The binder in this story covers a mostly helical patch on chloroplastic 30S ribosomal protein 3 from Malpighiales, or possibly on a single domain of it. The surface mixes exposed tryptophans and acidic side chains with a helix face rich in asparagine and glutamine. Our binder is a 112-residue nanobody.

Target sequence: MEKPRIVLKLIWMHKAIGVALDQVIPGFGTIPLSPYYFWPKEDAWEQLKMLLESKPWISRKQMHILLNQATDVINLWQESKSFSMRASGVWFFGLG

Starting nanobody: EVQLVESGGGLVQAGGSLRLSCVASGIILRKSWLAWYRQPPGNERDWVATILGDNTSYADSVKGRFTVSRDNAKNTLYLQMNSLEPEDTATYYCWDRNRGIWGQGTLVTVSS

This is the structural model for those sequences.
């Protein structure tokens, strides 16, 4: 059985970063698996971990990949305090 | 070799205070996403507090009582624990979320 495709979405803001998970449904689009969790108001990584652990169809390998992606983007957000971006619903900002 | 070493655990009376330390060697903690977890006897490991840069977050059960901090010059993560309760009895672990590295743990016992 083909494993589900799950993608990380972001909201990149000056004082917070939001992360959420969607499940990709081939030929249909995406459906939300989670609300947005916001760092630093909460530990967004812990919230994603708890959500992923609550879904028994998600393999530990998939969970590890998604949590590492969340770690990387939140670290990047924390280090990029000099960046200024207009708010949008979904952004990846990894390039300079 | 990369290591995290916790210290500062011990026996303390309820209402007391302890400060835990986690000293890193072989890595620099300055930009790491660091956390404290605890494992009560016979239970699973629970999240306690997280620090990344100047931002911190706490589990509800410890808010207002525990403070996480980092001294970059000493490459050390701290957990200041005040107003300790018997329910805080656990082995406390520091964790580098970026590298997936745990310390060995330090035991905290809070007597009533």
């Amino acid at each position: 059985m083909e494993k589900p495709r799950i993608v990380l979405k972001l909201i990149w803001m000056h004082k917070a970063i939001g992360v959420a998970l969607d499940q990709v449904i081939p030929g249909f689009g995406t459906i939300p698996l989670s609300p947005y969790y916001f760092w630093p108001k909460e530990d967004a990584w812990e919230q994603l971990k708890m959500l992923l652990e609550s879904k028994p169809w998600i393999s530990r390998k998939q969970m590890h990949i998604l949590l590492n992606q969340a770690t990387d983007v939140i670290n990047l957000w924390q280090e990029s305090k000099s960046f200024s971006m207009r708010a949008s619903g979904v952004w990846f900002f990894g390039l300079g | 070799e990369v290591q995290l070493v916790e210290s500062g655990g011990g026996l303390v009376q309820a209402g007391g205070s302890l400060r835990l330390s986690c000293v890193a060697s072989g890595i620099i903690l300055r930009k790491s996403w660091l956390a404290w977890y605890r494992q009560p006897p016979g239970n699973e490991r629970d999240w306690v507090a997280t620090i990344l840069g100047d931002n911190t977050s706490y589990a509800d059960s410890v808010k207002g009582r525990f403070t996480v901090s980092r001294d970059n010059a000493k490459n050390t993560l701290y957990l200041q624990m005040n107003s300790l309760e018997p329910e805080d009895t656990a082995t406390y672990y520091c964790w580098d979320r970026n590298r997936g590295i745990w310390g060995q743990g330090t035991l905290v016992t809070v007597s009533s």

Every structure and outcome here is computed, so treat them as plausible predictions that no experiment has checked. Numbering runs sequentially along each chain, with no antibody scheme. Each candidate makes one or more swaps in the nanobody and is compared with the parent, the best design so far.

Which way does predicted affinity move with p.Asn55Ser? The binder's Asn55, in CDR2, rests against target Trp39 and Pro40 and hydrogen-bonds to Gln78.

Prediction: Nowhere much, so the parent stays. Serine keeps those contacts, suggesting that either small polar side chain can do the job. Elsewhere, the backbone of binder Leu52 gains a hydrogen bond to target Gln78, while binder Arg97 loses its salt bridge to Glu46.

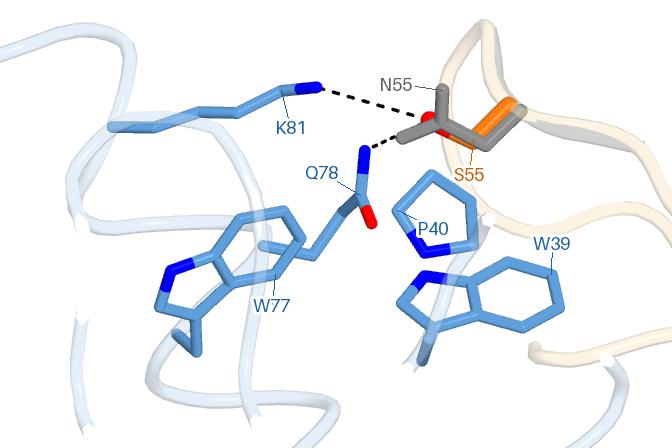
The p.Asn55Ser swap near target Trp39, Pro40 and Gln78, with the old side chain gray, the new one orange and target residues blue. Only one of the repeated predictions is pictured each time, with dashes for its possible hydrogen bonds; only those that persist from model to model count as bonds in the text.

Is p.Arg97Lys a gain or a loss for modelled binding? In the binder's CDR3, Arg97 forms salt bridges with target Asp43 and Glu46 and lies against Trp45.

Prediction: Seemingly a large loss, and the complex can no longer be modelled reliably. Lysine keeps the positive charge, so charge alone appears insufficient. Arginine's flat guanidinium group can spread hydrogen bonds across neighboring acids in a way that lysine's amine cannot.

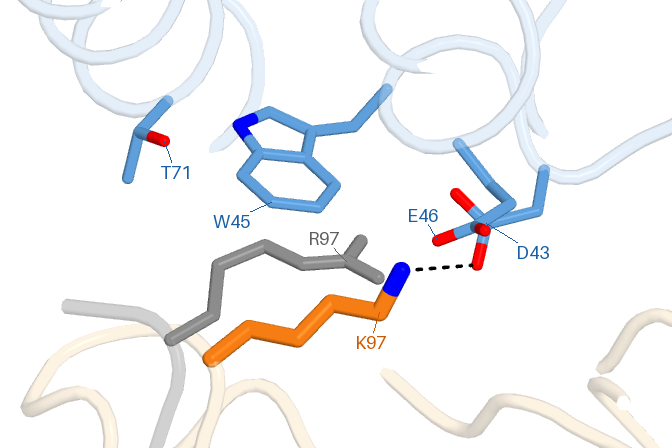
The p.Arg97Lys swap beside target Asp43, Trp45 and Glu46.

Does p.Gly100Trp improve predicted binding? The binder's Gly100, also in CDR3, makes no lasting contact with the target.

Prediction: Yes, binding goes up, and this candidate becomes the parent. The new tryptophan settles against target Trp45, His64, Leu67 and Asn68, and hydrogen-bonds to Asn68. Its broad ring probably helps by covering helical surface that glycine leaves unused.

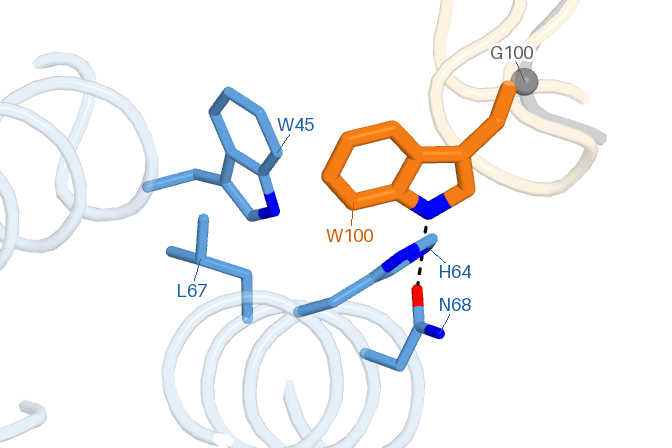
The p.Gly100Trp swap with target Trp45, His64, Leu67 and Asn68.

Say we put p.Thr50Val/p.Ser57Arg into the binder's CDR2. Should we expect gain, loss or no real change? Thr50 touches target Trp39 and Asp43 and hydrogen-bonds to the latter. Ser57 also touches Asp43, bonding to its backbone.

Prediction: Loss. Val50 keeps both neighbors but has no hydroxyl to offer the acid. Arg57 reaches instead to target Lys41 and Glu42, hydrogen-bonding to the backbone of Pro40 and Lys41. Leaving Asp43 with fewer polar partners may be the cost, though neither swap can be blamed individually.

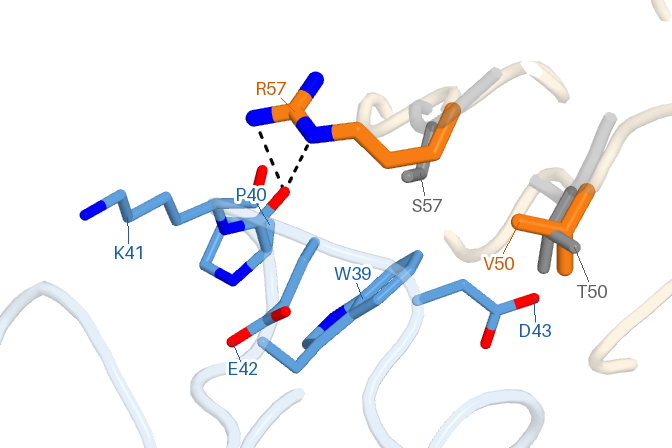
The p.Thr50Val/p.Ser57Arg swaps along the target stretch from Trp39 to Asp43.

Where does predicted affinity go with p.Asn55Ser now that the parent carries Trp100? Binder Asn55 still meets target Trp39 and Pro40 and bonds to Gln78.

Prediction: It stays put, and we keep asparagine. Serine again preserves the contacts, and the binder's Leu52 backbone again picks up a hydrogen bond to target Gln78. That extra bond brings no clear benefit in either background.

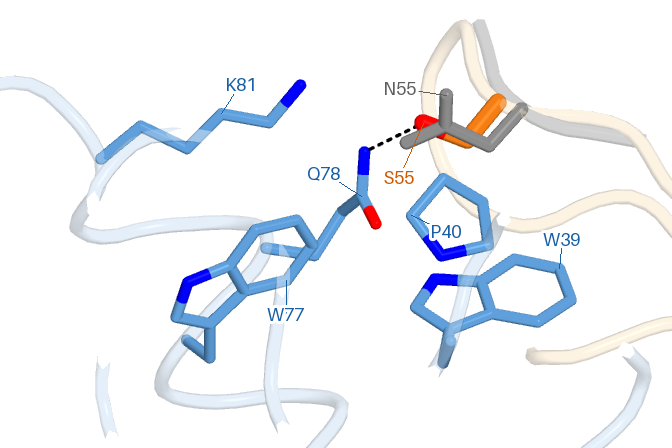
The p.Asn55Ser swap near target Trp39, Pro40 and Gln78.

Would you call p.Trp33Phe/p.Arg97Phe a gain or a loss for computed binding? The binder's Trp33, in CDR1, nestles among target Trp39, Trp45, Thr71 and Ile74. Binder Arg97 pairs with the target's acids and leans on Trp45.

Prediction: Seemingly a heavy loss, with no dependable binding geometry. Phenylalanine cannot form salt bridges, which makes position 97 a natural suspect, but this pair cannot tell us what Phe33 does alone.

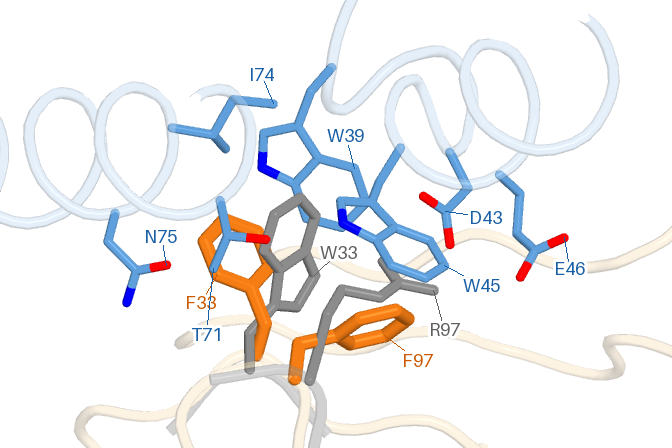
The p.Trp33Phe/p.Arg97Phe variant overlaid on the parent's pose, near target Trp39, Asp43, Trp45, Glu46 and Ile74.

Quick question: is p.Arg97Trp expected to bind better? The binder arginine in question touches target Trp45 as well as Asp43 and Glu46.

Prediction: No, it binds far worse, and its placement on the target becomes uncertain. An indole ring could in principle stack with Trp45, but it is bulky and neutral, probably a poor substitute beside two carboxylates.

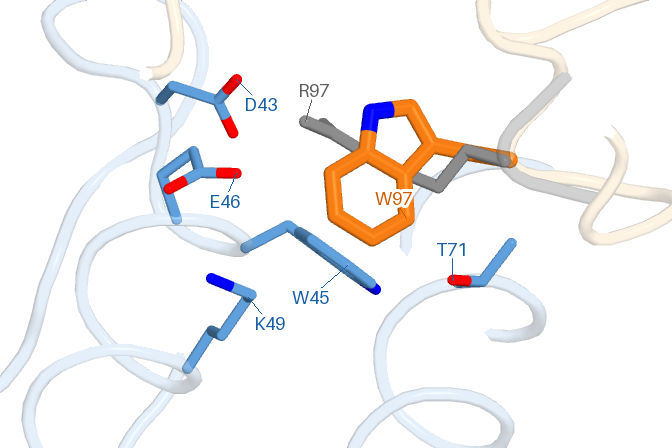
The p.Arg97Trp variant overlaid on the parent's pose, beside target Asp43, Trp45 and Glu46.

Suppose we make p.Thr50Ser/p.Asp54Ser in CDR2. Gain, loss or no real change in predicted binding? Binder Thr50 sits against target Trp39 and Asp43 and hydrogen-bonds to the acid, while binder Asp54 only grazes Gln78.

Prediction: Gain, and both swaps enter the parent. Ser50 retains the Trp39 contact and the hydrogen bond but no longer presses against Asp43. Ser54 remains at the fringe, and binder Ser57 now touches target Trp39. Losing threonine's methyl group may ease the fit, although this candidate cannot separate that from removing a negative charge at 54.

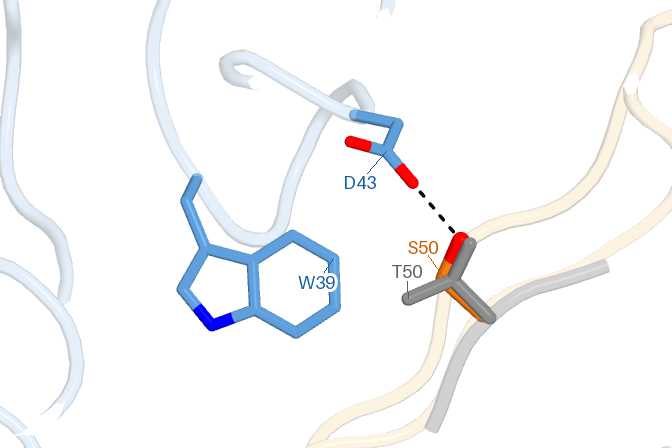
The p.Thr50Ser swap with target Trp39 and Asp43.

In which direction does modelled affinity move with p.Ser50Thr, leaving Ser54 in place? The binder's Ser50 touches target Trp39 and hydrogen-bonds to Asp43.

Prediction: Downward, so serine stays. Threonine keeps the hydrogen bond, and both it and binder Ser57 come into closer contact with target Asp43. This reversal isolates position 50 and shows that more contact need not help. A hydroxyl without the extra methyl seems to fit best.

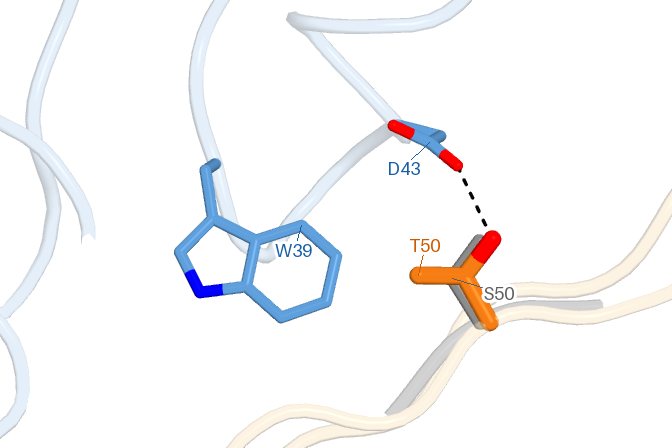
The p.Ser50Thr swap with target Trp39 and Asp43.

Is p.Trp33Phe on its own a predicted gain or loss? Binder Trp33 occupies the largely hydrophobic patch formed by target Trp39, Trp45, Thr71 and Ile74.

Prediction: Seemingly a gain, giving us a new parent. Phenylalanine keeps Trp39, Trp45 and Ile74 but releases Thr71, which binder Asn98 now touches. Binder Ser57 also settles against target Asp43. The smaller ring may let the surrounding loops sit more comfortably. The result also points to Phe97 as the likely problem in the earlier pair, although the parent has changed since then.

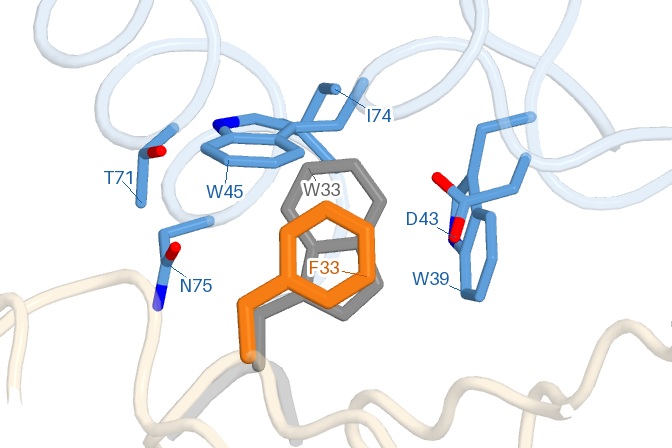
The p.Trp33Phe swap among target Trp39, Trp45, Thr71 and Ile74.

Does p.Ser57Thr strengthen computed binding? The binder's Ser57 contacts target Trp39 and Asp43 and hydrogen-bonds to the Asp43 backbone.

Prediction: No, binding stays about the same, and the parent stands. Threonine keeps Trp39 and trades Asp43 for Glu42, giving up the hydrogen bond. That bond therefore looks dispensable, or at least replaceable by other contact.

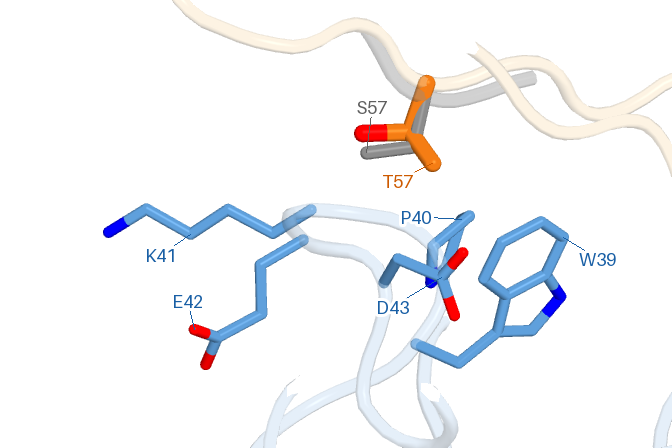
The p.Ser57Thr swap near target Trp39, Glu42 and Asp43.

Say we engineer p.Arg97Pro into the binder. Gain, loss or no real change expected? Arg97 is still paired with target Asp43 and Glu46, alongside Trp45.

Prediction: Loss, and a large one, leaving no trustworthy model of the complex. Proline has neither the reach nor the charge to engage the acids, and its ring may also distort the CDR3 backbone.

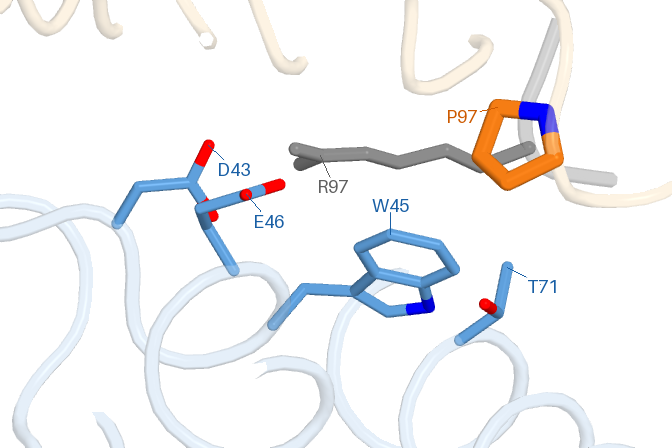
The p.Arg97Pro variant overlaid on the parent's pose, beside target Asp43, Trp45 and Glu46.

Which way does predicted affinity shift with p.Phe33Pro/p.Ser50Arg? Binder Phe33 lies against target Trp39, Trp45 and Ile74, while binder Ser50 touches Trp39 and bonds to Asp43.

Prediction: Sharply downward, with no convincing docked arrangement. Proline removes the aromatic face, and arginine, though attractive to an acid, may be too large for a spot where serine beats threonine. Either or both could be responsible.

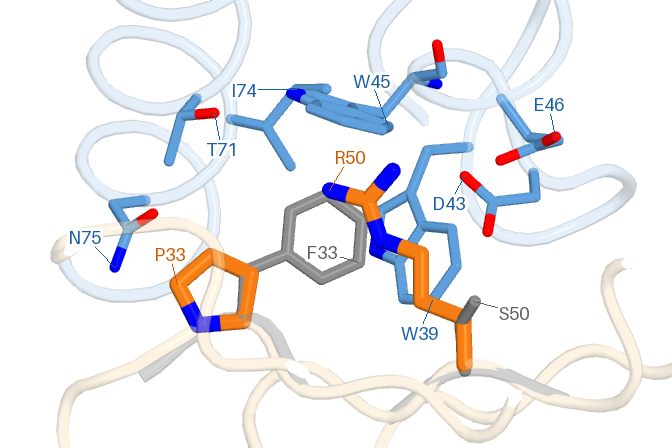
The p.Phe33Pro/p.Ser50Arg variant overlaid on the parent's pose, near target Trp39, Asp43, Trp45 and Ile74.

How about p.Arg97Met: a gain or a loss for modelled binding? Binder Arg97 combines salt bridges to target Asp43 and Glu46 with contact against Trp45.

Prediction: Seemingly a severe loss, and where the nanobody sits is unclear. Methionine is long and flexible but lacks a charged tip. Taken with the lysine result, this suggests that the site needs arginine's charge and hydrogen-bonding shape together.

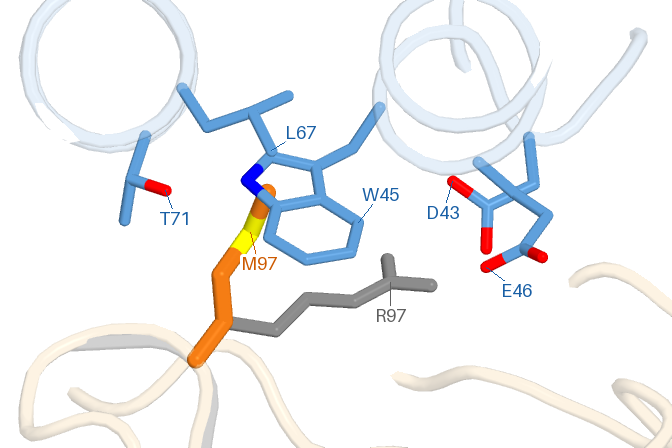
The p.Arg97Met variant overlaid on the parent's pose, beside target Asp43, Trp45 and Glu46.

Is p.Gly53His/p.Asn98Gln predicted to bind better? The binder's Gly53, in CDR2, just brushes target Gln78. Its Asn98, in CDR3, touches target Thr71 and hydrogen-bonds to Asn75.

Prediction: No, it binds worse. His53 makes fuller contact with Gln78, and Gln98 keeps Thr71, but target Asn75 loses its hydrogen bonds to both position 98 and the backbone of binder Lys31. Glutamine may be too long to line up its amide, or histidine may shift the loops. The pair leaves that unresolved.

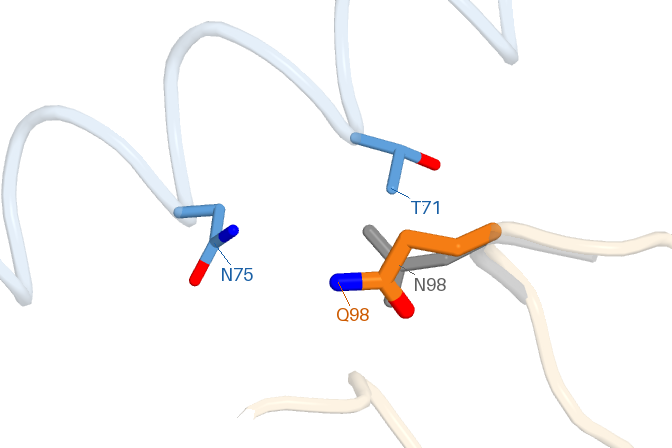
The p.Asn98Gln swap with target Thr71 and Asn75.

Suppose we introduce p.Leu52Tyr. Gain, loss or no real change in computed binding? In the binder's CDR2, Leu52 lies among target Trp39, Ile74, Asn75 and Gln78.

Prediction: No real change, so leucine stays. Tyrosine keeps those neighbors, reaches target Thr71 and hydrogen-bonds to its backbone, while its own backbone bonds to Gln78. Binder Phe33 gains Thr71 and Ser57 bonds to the target's Pro40 backbone. In exchange, binder Phe33 loses Ile74, Asn98 loses Thr71, and Lys31 loses its bond to Asn75. The gains and losses plausibly cancel.

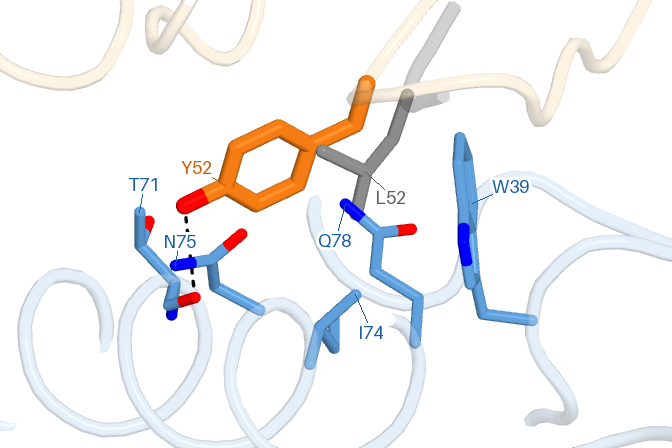
The p.Leu52Tyr swap among target Trp39, Thr71, Ile74, Asn75 and Gln78.

The best design overall carries p.Trp33Phe/p.Thr50Ser/p.Asp54Ser/p.Gly100Trp. It is predicted to bind far better than the starting nanobody, with a confidently modelled interface.

Final nanobody: EVQLVESGGGLVQAGGSLRLSCVASGIILRKSFLAWYRQPPGNERDWVASILGSNTSYADSVKGRFTVSRDNAKNTLYLQMNSLEPEDTATYYCWDRNRWIWGQGTLVTVSS

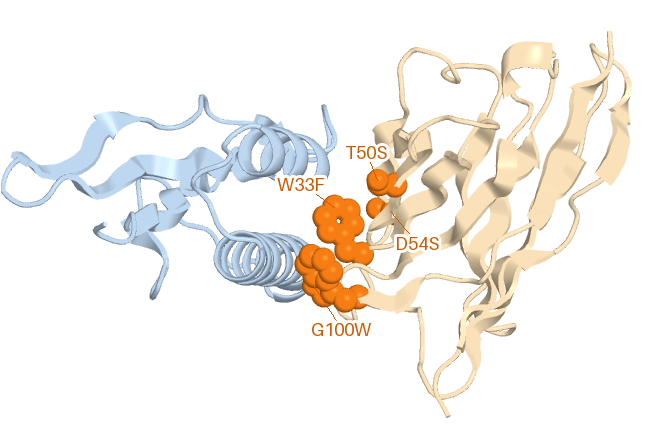
The final complex, with the target pale blue, the binder pale orange and side chains that differ from the start as orange spheres.

So what does this target want? Above all, the predictions favor arginine at binder position 97, facing target Asp43 and Glu46 beside Trp45. The binder's framework residues Trp47 and Tyr37, never varied here, also hydrogen-bond to those acids. The predictions further favor two well-sized aromatics: phenylalanine at 33 among target Trp39, Trp45 and Ile74, and tryptophan at 100 reaching toward His64, Leu67 and Asn68. At binder position 50 they prefer serine, a compact hydroxyl donor for target Asp43.

Other binder positions look more forgiving, with asparagine or serine at 55, serine or threonine at 57, and leucine or tyrosine at 52 faring alike. Ser54 is carried along without separate evidence of benefit. The predictions argue against replacing Arg97, even with lysine, and against added bulk at 50. More tentatively, since these swaps come only in pairs, they discourage proline at 33, arginine at 57, and combining histidine at 53 with glutamine at 98.